Nanobody variants against a bacterial MarR family EPS-associated transcriptional regulator

Target sequence: MDQDTNLKLLRYLEAHPQVSQRELAEHLGVSLGKANYCLKALIDKGMVKARNFKNSDNKRSYLYLLTPKGIERKASITVSFLQRKMEEYEHLKHEIAQLQQEVAENGANDEQAGGPKA

Starting nanobody, numbered sequentially along the chain: QVQLVESGGGVVQTGDSLMLSCTVSGHLSKIYVSGWFRQTPRKQREFVAAIGSIDDDTIYGNSVKGRFTVSRDNAKNMVYLRMNSLKPEDTAVYFCAVSETPVEDDEDPDEYEYWGQGTQVTVSS

All structures and binding effects here are inferred by computation, not observed in experiments.

1. Q: Does Y32I/D55Y/D57E improve complementarity with the target? A: No, predicted binding worsens. Originally, Y32 in the binder's CDR1 rests against target A50, while D55 and D57 in CDR2 both hydrogen-bond to target N55 and R60 is held by a salt bridge from D55. Removing that charge may hurt, but the variant has no reliable pose to inspect.

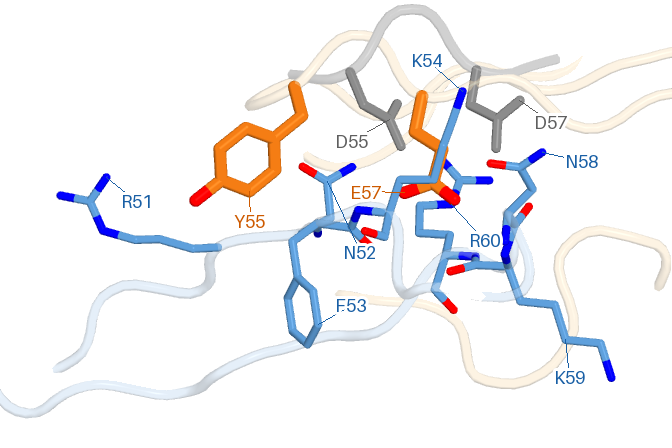
D55Y and D57E near target N52, K59 and R60, with old side chains gray, new ones orange and target residues blue. Here and below, any dashes link polar atoms that lie close in one sampled model; some don't hold up in repeat predictions, and the text doesn't count them.

2. Q: With D57T/T101I/D106S, does the binder become less sticky? A: Yes, it is predicted to be less sticky. Binder D57 and CDR3's D106 both engage target R60, and T101 lies against target K40. The new placement is uncertain, though losing two acids beside an arginine is a plausible cost.

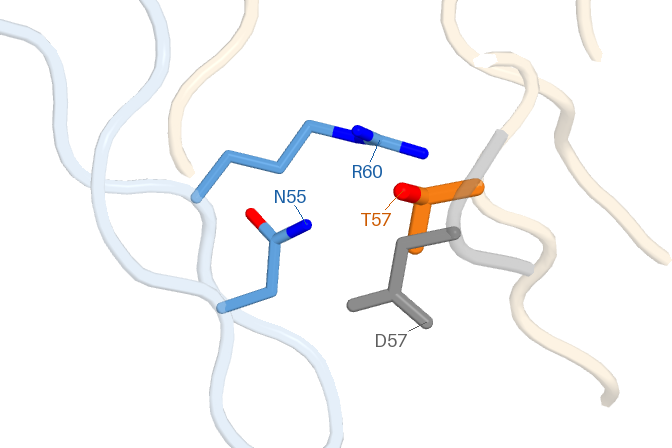
D57T beside target N55 and R60.

3. Q: My budget only covers variants expected to improve binding. Does G52R qualify? A: It doesn't; predicted binding goes down. The CDR2 glycine only grazes target R60. Arginine adds bulk and positive charge there, but without a dependable pose the cause stays open.

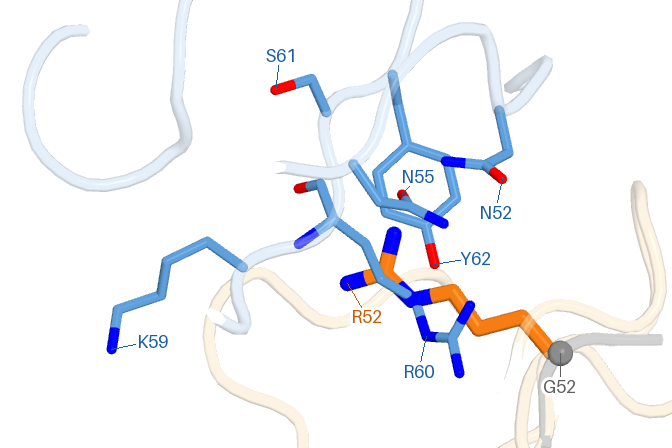
G52R, laid onto the earlier pose, near target N52, R60 and Y62.

4. Q: Does Y32A/P102W/E104K make a better match to the target? A: No, modelled binding worsens greatly. In the binder's CDR3, P102 nestles against target I43, A50, Y62 and Y64, and E104 hydrogen-bonds to target Q21, R60 and Y64. No convincing complex emerges; a bulky ring and a charge reversal could each disrupt this patch, while Y32A shrinks another contact.

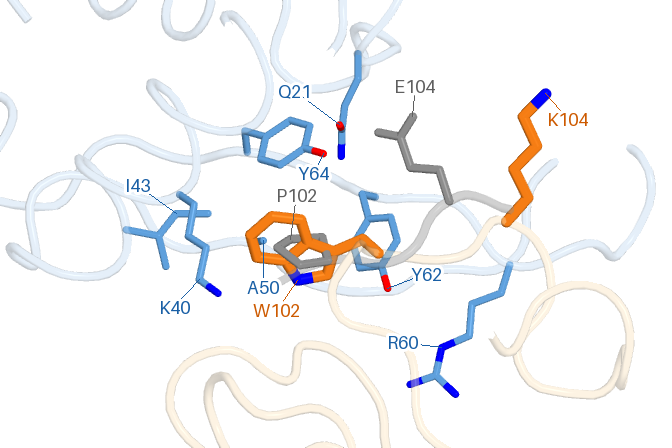
P102W and E104K among target Q21, I43, R60 and Y62.

5. Q: Does I59T/P102A/D106N leave the binder less sticky? A: Yes, far less, by prediction. The replacements trim binder I59, which touches target N58, remove the P102 ring and neutralize D106, the salt-bridge partner of target R60. The pose is unresolved, so the blame cannot be divided.

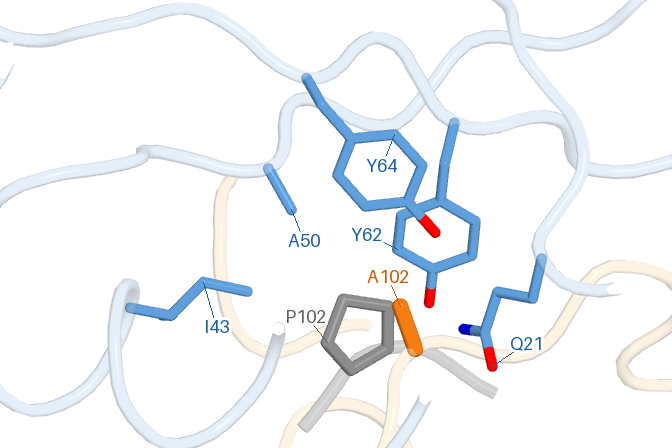
P102A near target I43, A50, Y62 and Y64.

6. Q: If I can only afford improvements, does E104Y qualify? A: It doesn't; computed binding drops sharply. This lone replacement shows that the binder's position 104 matters. Glutamate fits against target S20, Q21 and Y62 with several hydrogen bonds. Tyrosine gives no trustworthy pose, perhaps because a neutral ring suits this polar site poorly.

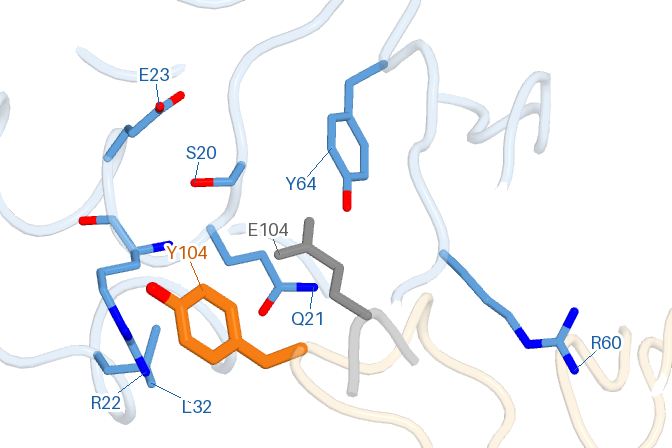
E104Y, laid onto the earlier pose, near target S20, Q21, R22 and Y64.

7. Q: Does D55E/E104D/D105F improve the fit? A: No, predicted binding worsens. Binder positions 55 and 104 keep their charge but change their reach, and phenylalanine cannot reproduce the salt bridge from D105 to target K59. Any of these might matter, as the variant cannot be placed with confidence.

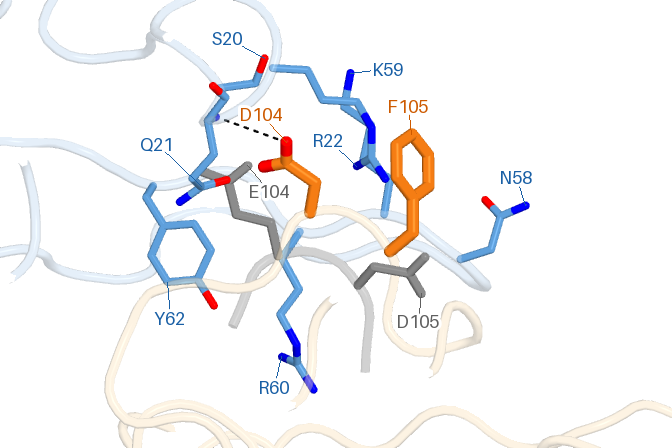
E104D and D105F near target Q21, K59 and R60.

8. Q: Can you tell me whether D55S/V103I/D106Q makes the binder less sticky? A: Yes, much less sticky in the model. Binder V103 bonds to target Y62 through its backbone, which isoleucine shares. Losing both salt bridges to target R60, from D55 and D106, seems the likelier problem, although no firm pose confirms it.

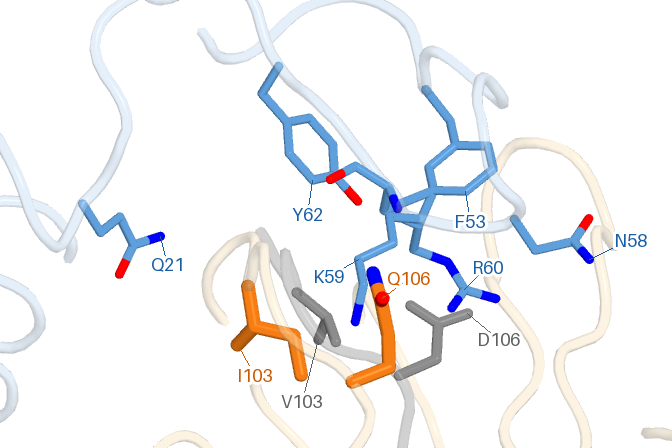
V103I and D106Q near target Q21, R60 and Y62.

9. Q: Does G52R/I59M/E111R earn a place in a budget reserved for improvements? A: It qualifies; predicted binding goes up, making this the best design so far. The pose shifts. Binder R52 hydrogen-bonds to N52, S61 and Y62 on the target's strands, despite the like charge of target R60 nearby. M59 moves from target N58 to R60, and CDR3's position 111, previously without a steady partner, reaches target Q21 and L32. Binder Y32 trades target A50 for a hydrogen bond to D44, while D55 loses its salt bridge. Since G52R alone scores as a loss, the arginine apparently needs one or both companions.

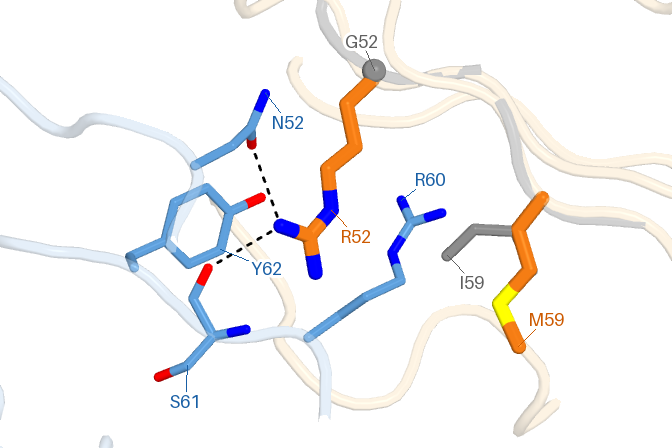
G52R and I59M near target N52, R60, S61 and Y62, with the old binder laid onto the new pose.

10. Q: On this new background, does Y32K/R52T/D55T improve complementarity? A: No, predicted binding is far worse. Threonine is probably too short for the binder's R52 network, and lysine replaces a ring that leans on target I43 and bonds to D44. Binder D55 was only brushing target N52. The variant's own contacts cannot be established.

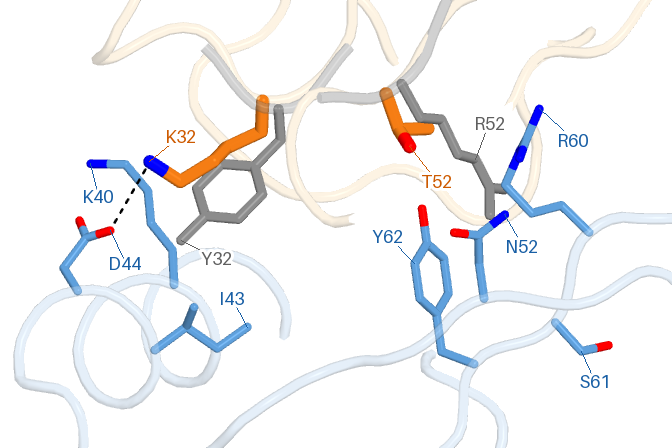
Y32K and R52T near target I43, D44, N52 and Y62.

11. Q: With L28I/K30N/V103I, does the binder lose stickiness? A: No, it is predicted to become far stickier, and is now the best design so far. In CDR1, K30 had no steady contact, whereas N30 hydrogen-bonds to target D44; neighboring S29 gains a bond to target K40. Binder position 28 still has no lasting partner, and I103 keeps the backbone bond to target Y62. Better anchoring on the target's helix may explain the gain, but no replacement is tested separately.

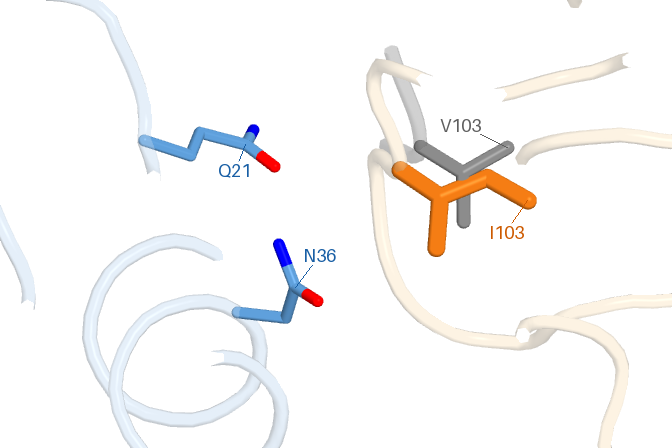
V103I near target Q21 and N36.

12. Q: I can only pay for better binders. Does Y32L/M59V/P102L qualify? A: It doesn't; expected binding falls steeply. Binder L32 loses tyrosine's contacts with target I43 and D44, and N30 also lets go of D44. V59 still touches target R60, and L102 keeps its backbone bond to target Q21 while reaching I43 and A50. That extra nonpolar contact seemingly cannot offset a loosened CDR1.

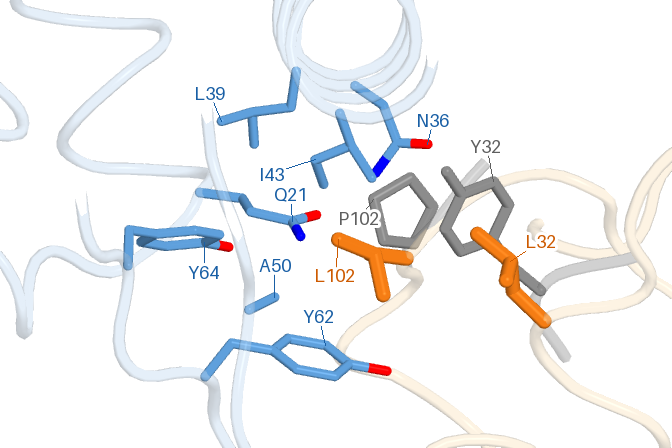
Y32L and P102L near target Q21, I43, A50 and Y62.

13. Q: Does Y32M/D57Y/D106P complement the target better? A: No, computed binding worsens severely. The binder gives up the hydroxyl that bonds to target D44 and both acids now paired with target R60. Those losses are reasonable suspects, but the model settles on no clear arrangement.

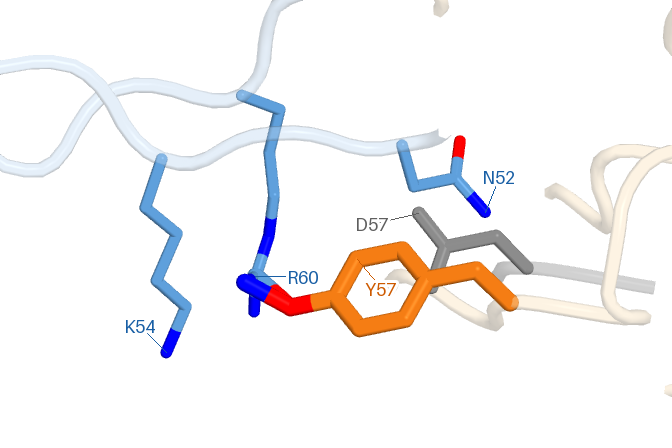
D57Y near target N52, K54 and R60.

14. Q: Does T101P make the binder less sticky? A: No, it becomes stickier by prediction and takes over as the best design so far. Threonine touches target N36 and K40; proline keeps both and adds Y37. Binder E100 gains a hydrogen bond to target Y37, though it loses a backbone bond to K40. Two consecutive prolines may stiffen CDR3 in a shape that suits this helix.

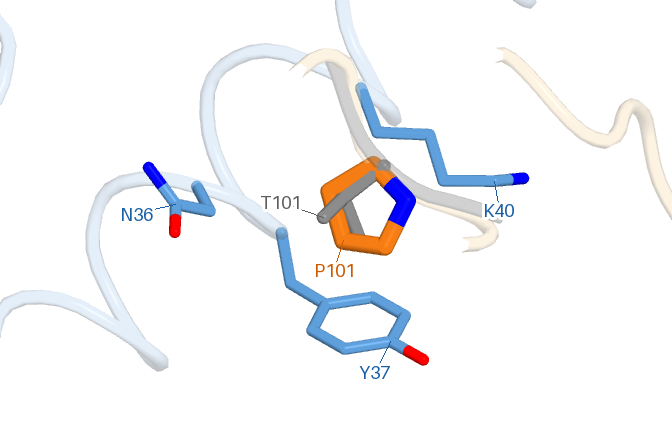
T101P against target N36, Y37 and K40.

15. Q: With funds only for improvements, does D57E qualify? A: It doesn't; predicted binding is essentially flat, so D57 stays. Either acid lies against target N52 and forms a salt bridge with target R60, suggesting some tolerance for length. Binder R52 and D106 lose contacts with R60, at no evident net cost.

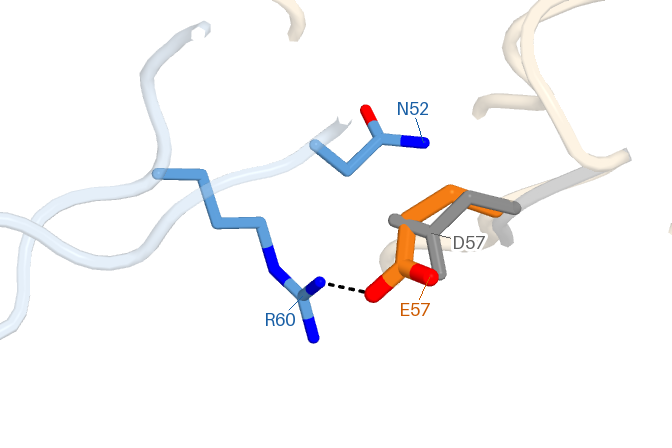
D57E beside target N52 and R60.

16. Q: Does N30Y/P102Y/D105N improve complementarity at the interface? A: No, modelled binding is much worse. Binder Y30 loses asparagine's bonds to target K40 and D44, and N105 gives up a salt bridge to target R22. Y102 adds contacts with target N36, I43 and A50, but binder S29 and E100 lose hydrogen bonds. The larger ring may displace its neighbors.

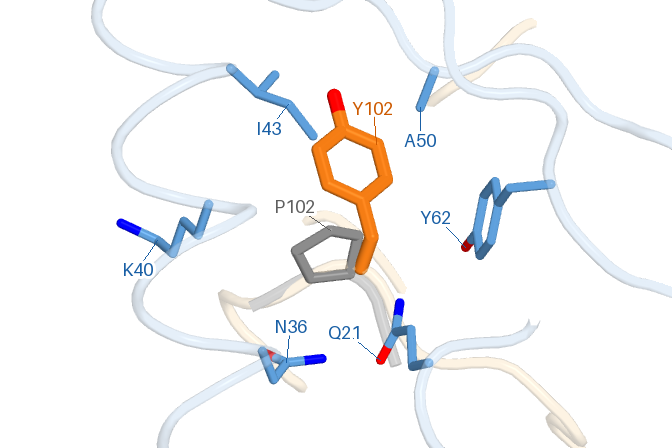
P102Y among target Q21, N36, I43, A50 and Y62.

17. Q: With R52G/P101W/R111L, is the binder less sticky? A: Yes, it is predicted to be far less sticky. Glycine removes the binder's bonds to target N52, S61 and Y62, W101 misses target Y37, and L111 merely skims target N36, where arginine made a hydrogen bond. The pose shifts and CDR1 loses contacts with target K40 and D44, suggesting that these anchors depend on one another.

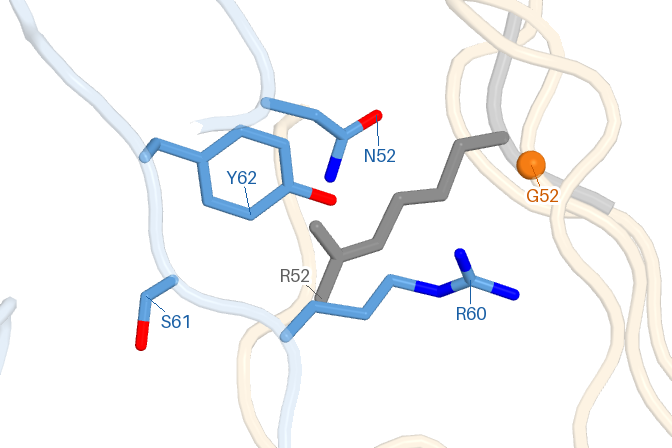
R52G near target N52, R60, S61 and Y62.

The best design overall is variant 14, which carries L28I/K30N/G52R/I59M/T101P/V103I/E111R and is predicted to bind far better than the start, with a confidently modelled interface.

Final sequence: QVQLVESGGGVVQTGDSLMLSCTVSGHISNIYVSGWFRQTPRKQREFVAAIRSIDDDTMYGNSVKGRFTVSRDNAKNMVYLRMNSLKPEDTAVYFCAVSEPPIEDDEDPDRYEYWGQGTQVTVSS

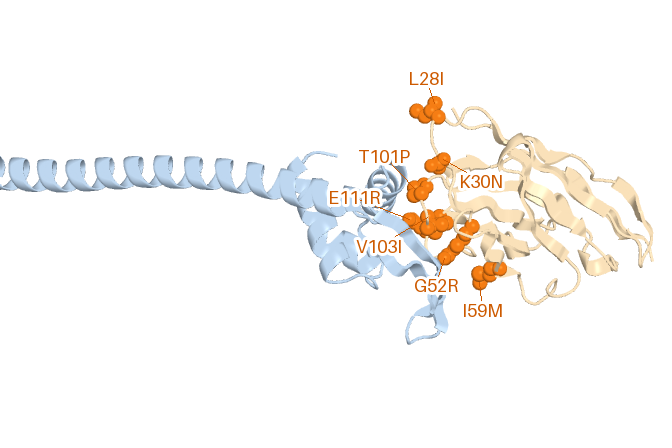
The final complex, with the target pale blue, the binder pale orange and side chains that differ from the start as orange spheres.

What does this target want? Along its helix, the predictions favor hydrogen-bonding side chains at binder S29, N30 and Y32, facing target K40 and D44, and compact prolines at 101 and 102, with E100 and E113 bonding to target Y37. On its strands, they favor binder R52 reaching target N52, S61 and Y62, provided it comes with M59 and R111, the combination tested. They also favor binder E104 beside target Q21, and acids facing target arginines: either aspartate or glutamate at 57 and aspartate at 106 for R60, and D105 for R22.

The predictions argue against tyrosine at binder position 104 and, less directly because those replacements come in groups, against replacing Y32 or P102 or stripping away the acids.